Interviewer: The target is a co-chaperone DjlA N-terminal domain-containing protein from Alphaproteobacteria, with this sequence: MISGLKKLLFGNDDDAEAVAPGAHADPALHHAAAGLLVEAALLDGDYHDEEKQRIEILLRERFELEQSATSKLMAAAEEAAADRVELHTITKTVRNHFSEEERVKMIEMLWEVVYADGGLDDFEANMMRSVTGLLYVSDRESGDARKRVLARRPPSA

The starting design is an 87-residue minibinder: SGEAEREFAALALRIVMSLMRYRHRIGQAPDDEALEEIRREAREVLREILEELREVLDPEEFERMARMMRRRMREIERAIERERRAR

This is the structural model for those sequences.
Amino acid sequence: MISGLKKLLFGNDDDAEAVAPGAHADPALHHAAAGLLVEAALLDGDYHDEEKQRIEILLRERFELEQSATSKLMAAAEEAAADRVELHTITKTVRNHFSEEERVKMIEMLWEVVYADGGLDDFEANMMRSVTGLLYVSDRESGDARKRVLARRPPSA
Amino acid sequence: SGEAEREFAALALRIVMSLMRYRHRIGQAPDDEALEEIRREAREVLREILEELREVLDPEEFERMARMMRRRMREIERAIERERRAR
Repeated sequence: MISGLKKLLFGNDDDAEAVAPGAHADPALHHAAAGLLVEAALLDGDYHDEEKQRIEILLRERFELEQSATSKLMAAAEEAAADRVELHTITKTVRNHFSEEERVKMIEMLWEVVYADGGLDDFEANMMRSVTGLLYVSDRESGDARKRVLARRPPSA
Repeated sequence: SGEAEREFAALALRIVMSLMRYRHRIGQAPDDEALEEIRREAREVLREILEELREVLDPEEFERMARMMRRRMREIERAIERERRAR
């Protein structure tokens, strides 16, 4: 049932080798490149249909991808880039106007929100690592804030 | 930068992170009923946040934030619609 959708979106694993030889050796490079290009265009205010097409052509030619693979890569990059651009804008404002102590308090509040939703999964863990880095808060300060939040929560057992 | 500006920045950060969580939940939703529940929750949360911002921000900052939140709600609506069509 859901397996047919997975094949449509990601293709068969055996068919992944249709991607260009150098490109298939590092699929993470494809996503990183696409994300950076779209993010840069969004930050510059230049992300229009023509610029989107230009990025698609560049990615397709650079990585020698099929058209459908390029379109899926672009869609994923657009969603990730939009989230990162908004996060970058806000965290830059925070870095420029608030003390380290104030930024740590913001991280603590974010840990409260994460745990109010029933715990930490991989997505939320990655998100918190990104925000912590963008706010120039150390891993130790973030870990201490997380512990303070957990200490305030009722034990599950 | 005062206490109000700090509260604005903290709330804006909460908003973006909440929207990222909603987008993730949309991708995990098992059916259309779950998607409609996410839509309702997102609308209510964003409405409550706007009411809080009105009490704290001056009118110019409030309008800027409100436009950002409306744009983000439209993105959530589009993500829900894309997920429904994929089913």

Every structure and binding outcome here is computed, not measured.

Binder R6, in helix 1, rests against target F98 and forms a salt bridge with E102. Does R6A reduce binding?

Designer: Yes, it is predicted to. The mutant cannot be placed reliably on the target, probably because alanine has neither the reach nor the charge of arginine.

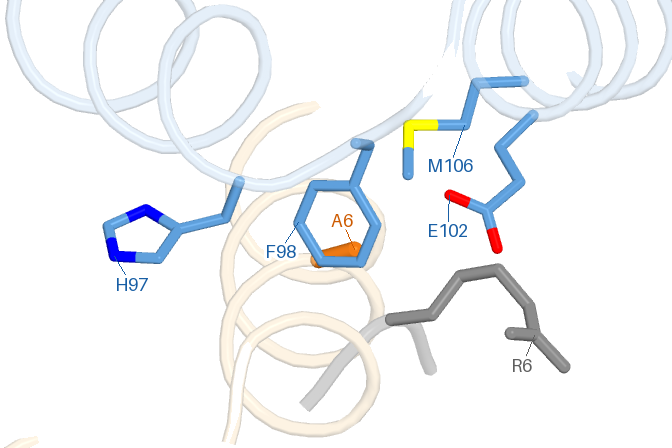
R6A laid onto the earlier pose, with the old side chain gray, the new one orange, and target H97, F98, E102 and M106 blue. Throughout, dashed lines are the polar contacts of just the one model drawn; the text counts only contacts that most of the models share.

Interviewer: Does R6F, replacing that same salt-bridging arginine, make the binder stickier?

Designer: Yes, stickier in the prediction. Phenylalanine still meets target F98 and E102, and adds K105, M106 and M109. Covering this largely nonpolar patch seems worth more than the salt bridge. R6F becomes the working design.

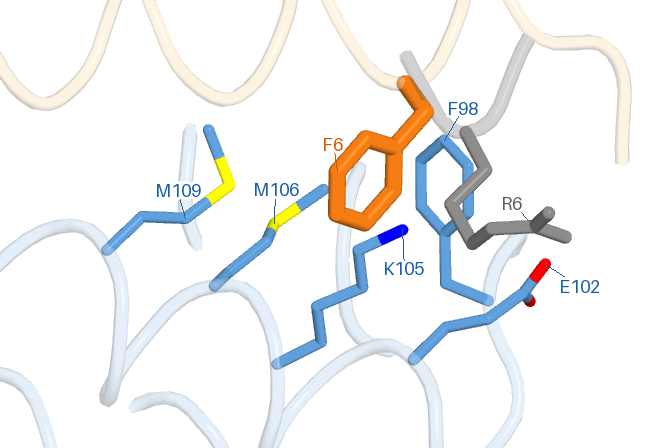
R6F with target F98, E102, K105, M106 and M109.

Interviewer: Binder M68, in helix 3, has no consistent contact with the target. What would you expect M68H to do to binding?

Designer: Probably strengthen it. Histidine makes a hydrogen bond to target E86, which plausibly explains the gain, although binder R21 loses its packing against target D117. M68H joins R6F in the working design.

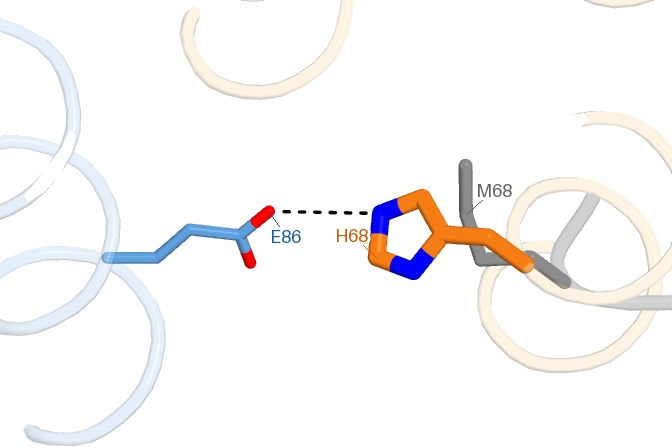
M68H with target E86.

Interviewer: Binder E5, in helix 1, only grazes target F98. Would the E5M mutant bind better or worse than the working design?

Designer: Worse, by prediction. Methionine's contact with F98 is just as marginal, so the contacts don't explain the loss.

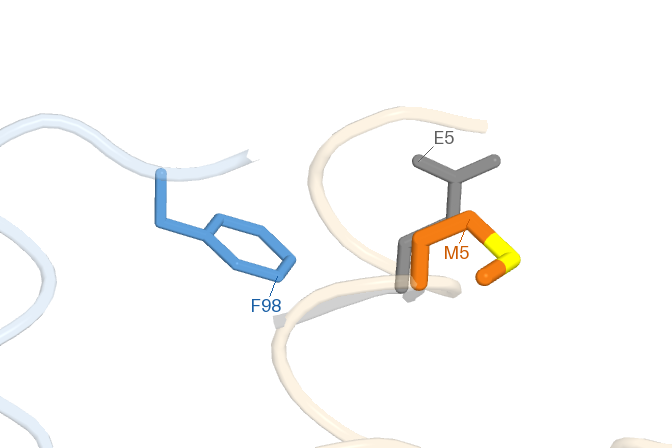
E5M with target F98.

Interviewer: Binder R14, in helix 1, lies against target V113. Is R14W expected to increase affinity?

Designer: No, a large decrease is expected. Tryptophan still touches V113, so the cause is unclear. A rigid, bulky ring may suit this spot less well than a flexible, charged chain.

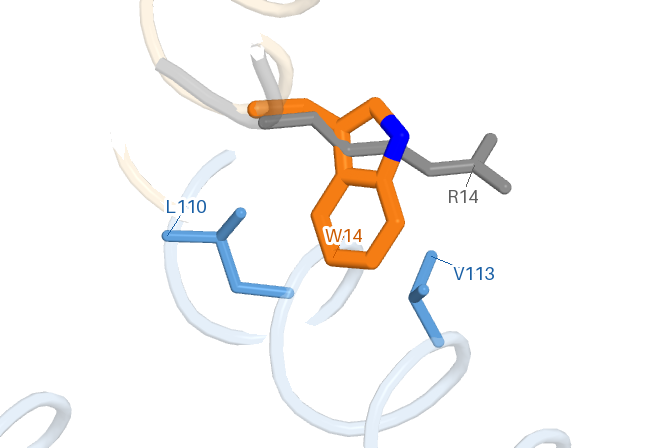
R14W with target L110 and V113.

Interviewer: Binder F6 covers target F98, E102, K105, M106 and M109. Is the reversion F6R likely to harm binding?

Designer: Yes, it is predicted to be very harmful. Arginine recovers the E102 salt bridge and touches F98 and M106, but loses K105 and M109. This again suggests that broad packing matters more here than charge pairing.

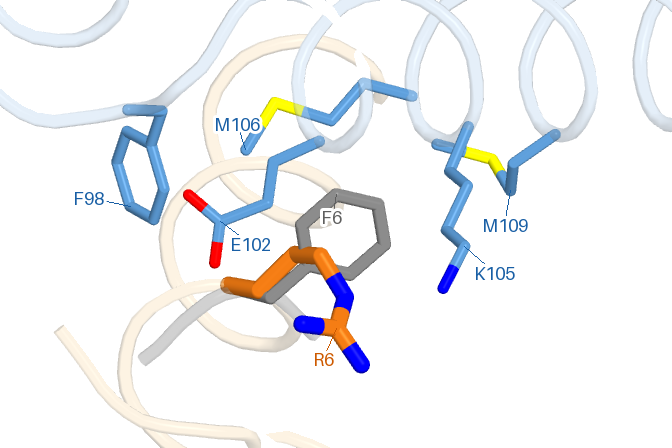
F6R with target F98, E102, K105, M106 and M109.

Interviewer: Next along the helix, binder E7 just brushes target M109. Does E7D reduce binding?

Designer: Yes, predicted binding drops sharply. Aspartate keeps the charge but is one carbon shorter and has no lasting target contact. Losing so faint a touch hardly explains the drop, though aspartate's poorer fit to a helical backbone may contribute.

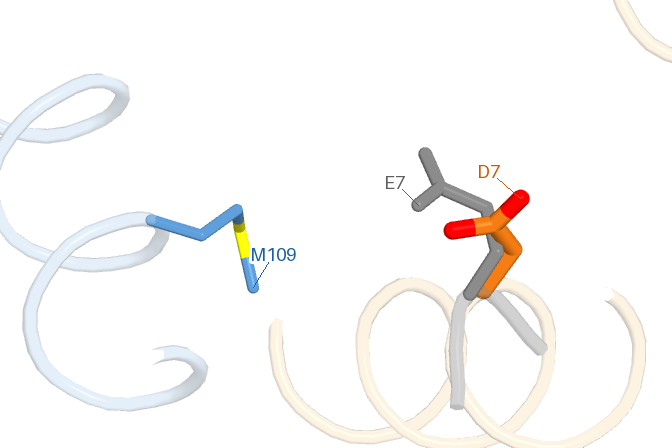
E7D with target M109.

Interviewer: Binder M20, in helix 1, nestles against target D83, L87 and M127. Does M20V make the binder stickier?

Designer: No, far less sticky as modelled. Valine keeps D83 and M127 but loses L87, so it is probably too short. Elsewhere, binder R21 regains packing with target D117, while binder E75 comes near target D83, where the like charges may repel.

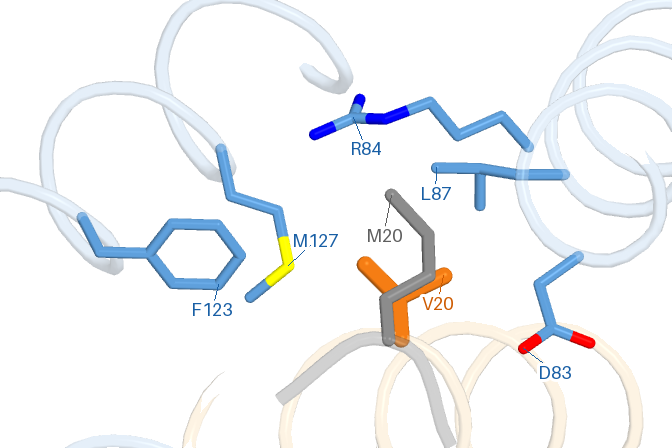
M20V with target D83, R84, L87, F123 and M127.

Interviewer: F6G removes the binder's ring from the target patch around F98 and M106. What should that do to binding?

Designer: Weaken it greatly, the prediction says. No dependable bound arrangement emerges. Glycine offers no side chain to cover the patch and may also loosen helix 1.

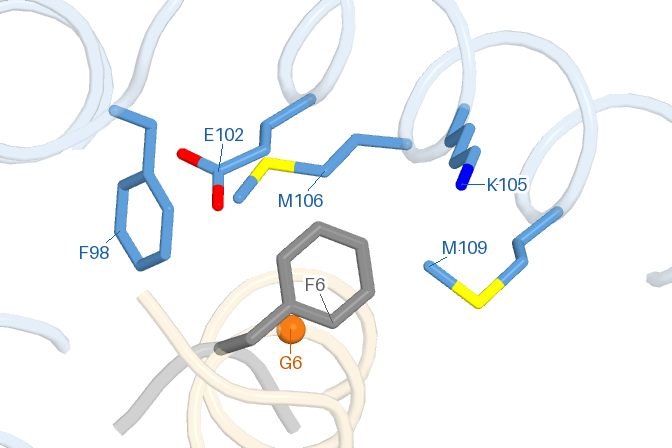
F6G with target F98, E102, K105, M106 and M109.

Interviewer: Binder H24, in helix 1, leans on target F123. Would H24R bind better or worse than the working design?

Designer: Worse, as computed. The binder adopts a different pose, in which arginine forms salt bridges with target E51 and D117 but also presses against the positively charged R54. The new bridges apparently don't make up for leaving the original arrangement.

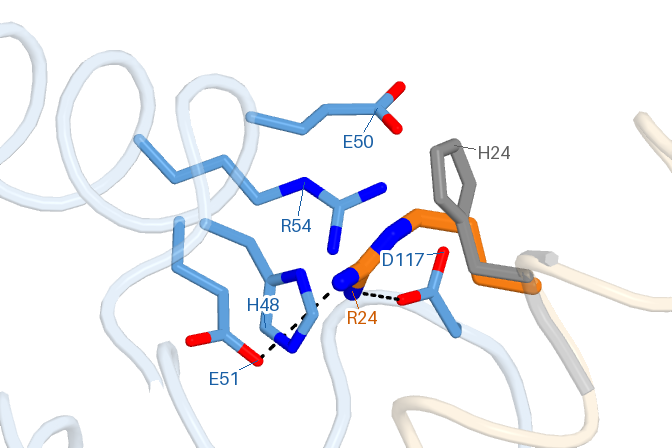
H24R, with the old binder laid onto the new pose, beside target H48, E50, E51, R54 and D117.

Interviewer: Binder R72, in helix 3, forms salt bridges with target D83 and E86. Is R72H expected to raise affinity?

Designer: No, a steep fall is expected. Histidine has no stable hold on the target, and the pose shifts. Being shorter and mostly uncharged, it probably cannot engage these acidic residues from here.

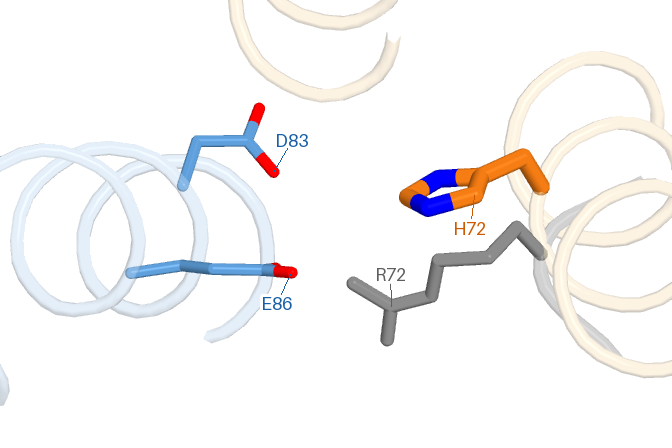
R72H with target D83 and E86.

Interviewer: Back at binder M20, which touches target D83, L87 and M127, is M20F likely to be harmful?

Designer: Yes, harm to binding is predicted. Phenylalanine keeps those partners and adds target R84, while binder L19 settles against target D83. The contacts alone don't account for the loss, but together with M20V it suggests that the site prefers a long, flexible chain.

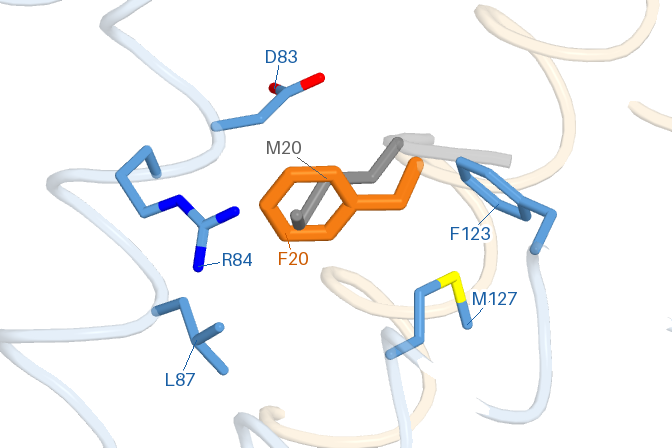
M20F with target D83, R84, L87, F123 and M127.

Interviewer: Binder L19, in helix 1, makes only glancing contact with target D83. Does L19K reduce binding?

Designer: Yes, a large reduction is predicted, and the binder's placement becomes uncertain. Lysine near an aspartate looks attractive, but leucine may be needed to support the binder's own fold.

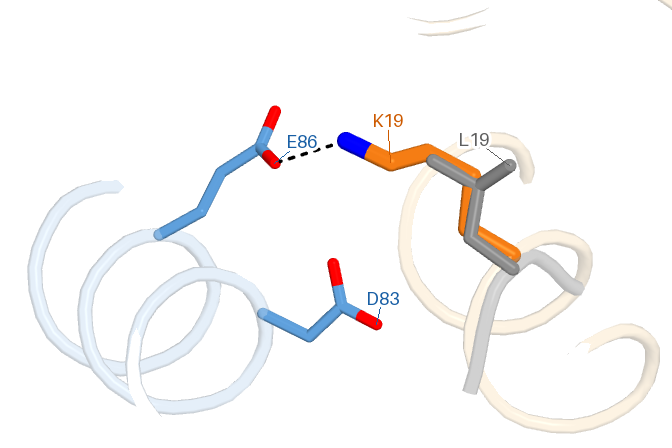
L19K with target D83 and E86.

Interviewer: Binder R23, in helix 1, lies along target E79 and pairs its charge with both E79 and D83. Does R23N make the binder stickier?

Designer: No, less sticky in the model. Asparagine makes a hydrogen bond to D83, but the salt bridges are gone. A short, neutral side chain seems a poorer match for this acidic surface.

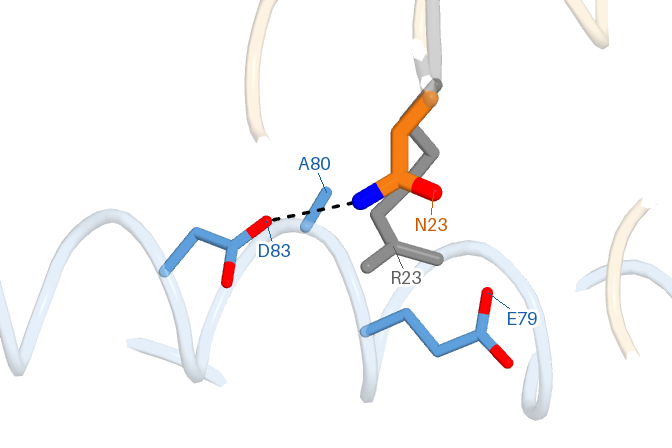
R23N with target E79, A80 and D83.

Interviewer: F6L puts leucine where the binder's ring spans the target patch from F98 to M109. What would you expect for binding strength?

Designer: Probably no real change. Leucine contacts target F98, E102, K105 and M106 but misses M109, while binder A9 picks up M106. A sizeable hydrophobic side chain appears sufficient, aromatic or not. The working design keeps F6.

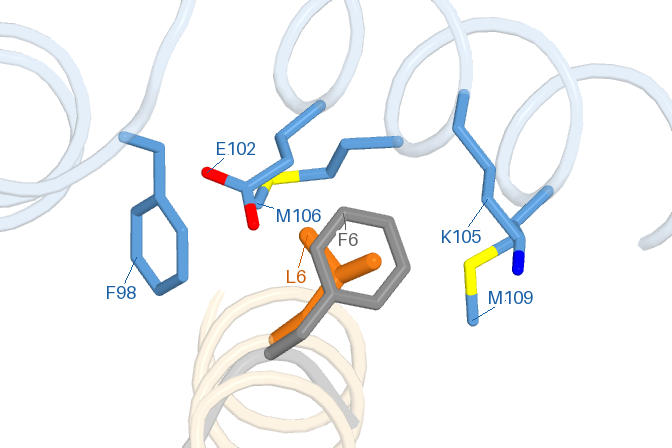
F6L with target F98, E102, K105, M106 and M109.

Interviewer: Binder V16, in helix 1, fits against target E86, L87 and I90. Would V16L bind better or worse?

Designer: Far worse, according to the prediction. Leucine retains those contacts and adds target D83, so no lost partner explains it. The larger side chain may crowd a spot that valine already fills.

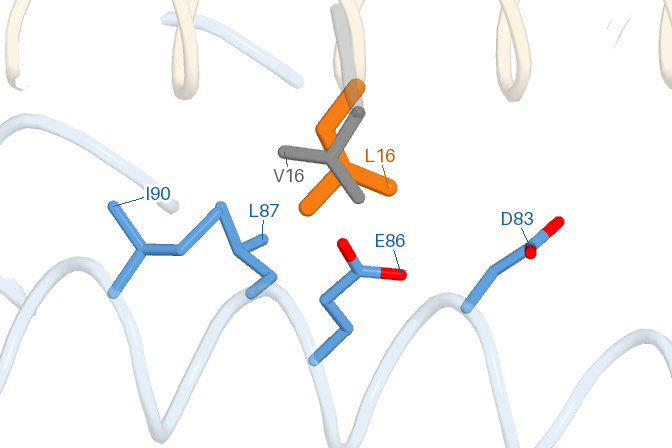
V16L with target D83, E86, L87 and I90.

Interviewer: Binder I15, in helix 1, has no regular contact with the target. Is I15F expected to increase affinity?

Designer: Yes, an increase is expected. Phenylalanine doesn't engage the target either, but binder R72 now touches target A82, and binder E75 meets target E79 despite their like charges. The ring may adjust how the binder's helices sit together, though the contacts leave the cause open. I15F is kept.

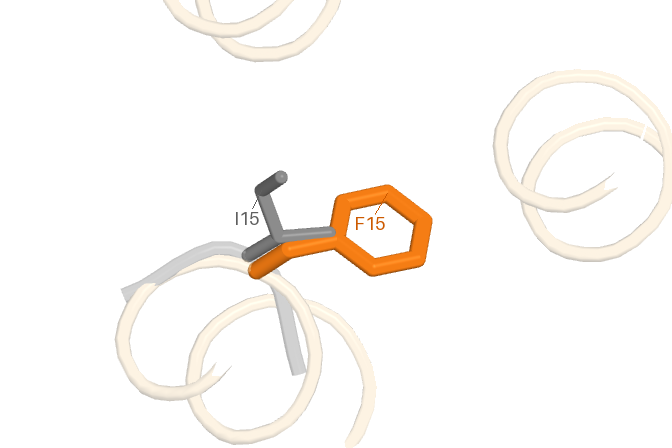
I15F, with no target residue close enough to be drawn.

Interviewer: Which design ranks best overall?

Designer: R6F/I15F/M68H. It has a confidently modelled interface and is predicted to bind far better than the starting design. Its sequence is: SGEAEFEFAALALRFVMSLMRYRHRIGQAPDDEALEEIRREAREVLREILEELREVLDPEEFERMARHMRRRMREIERAIERERRAR

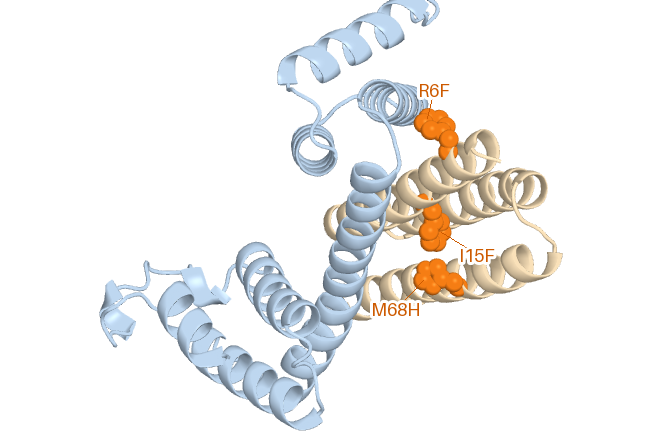
The whole final complex, with the target pale blue, the binder pale orange and the R6F/I15F/M68H side chains as orange spheres.

Interviewer: What does this target want from a binder?

Designer: The predictions favor a hydrophobic face on helix 1, with phenylalanine or leucine at position 6 covering the target patch around F98 and M106. Further along, fit seems to matter more than bulk, with compact V16 against target L87 and I90, and flexible M20 against L87 and M127. Binder A12, L13 and M17 extend that face over target I90, L110, M127 and V131, though no mutant tests them.

For the target's acidic stretch of E79, D83 and E86, the predictions favor arginines at binder positions 23 and 72, and a hydrogen-bonding histidine at 68. Binder R21 and R82 supply further, untested salt bridges. Binder R14 and H24 are best left against target V113 and F123 respectively, and phenylalanine is preferred at 15, apparently for an indirect effect.

They disfavor alanine, glycine or arginine at binder position 6, tryptophan at 14, leucine at 16, valine or phenylalanine at 20, and shorter, neutral replacements for R23 and R72. Even peripheral positions call for care, since E5M, E7D and L19K all lower predicted binding although the original residues scarcely reach the target.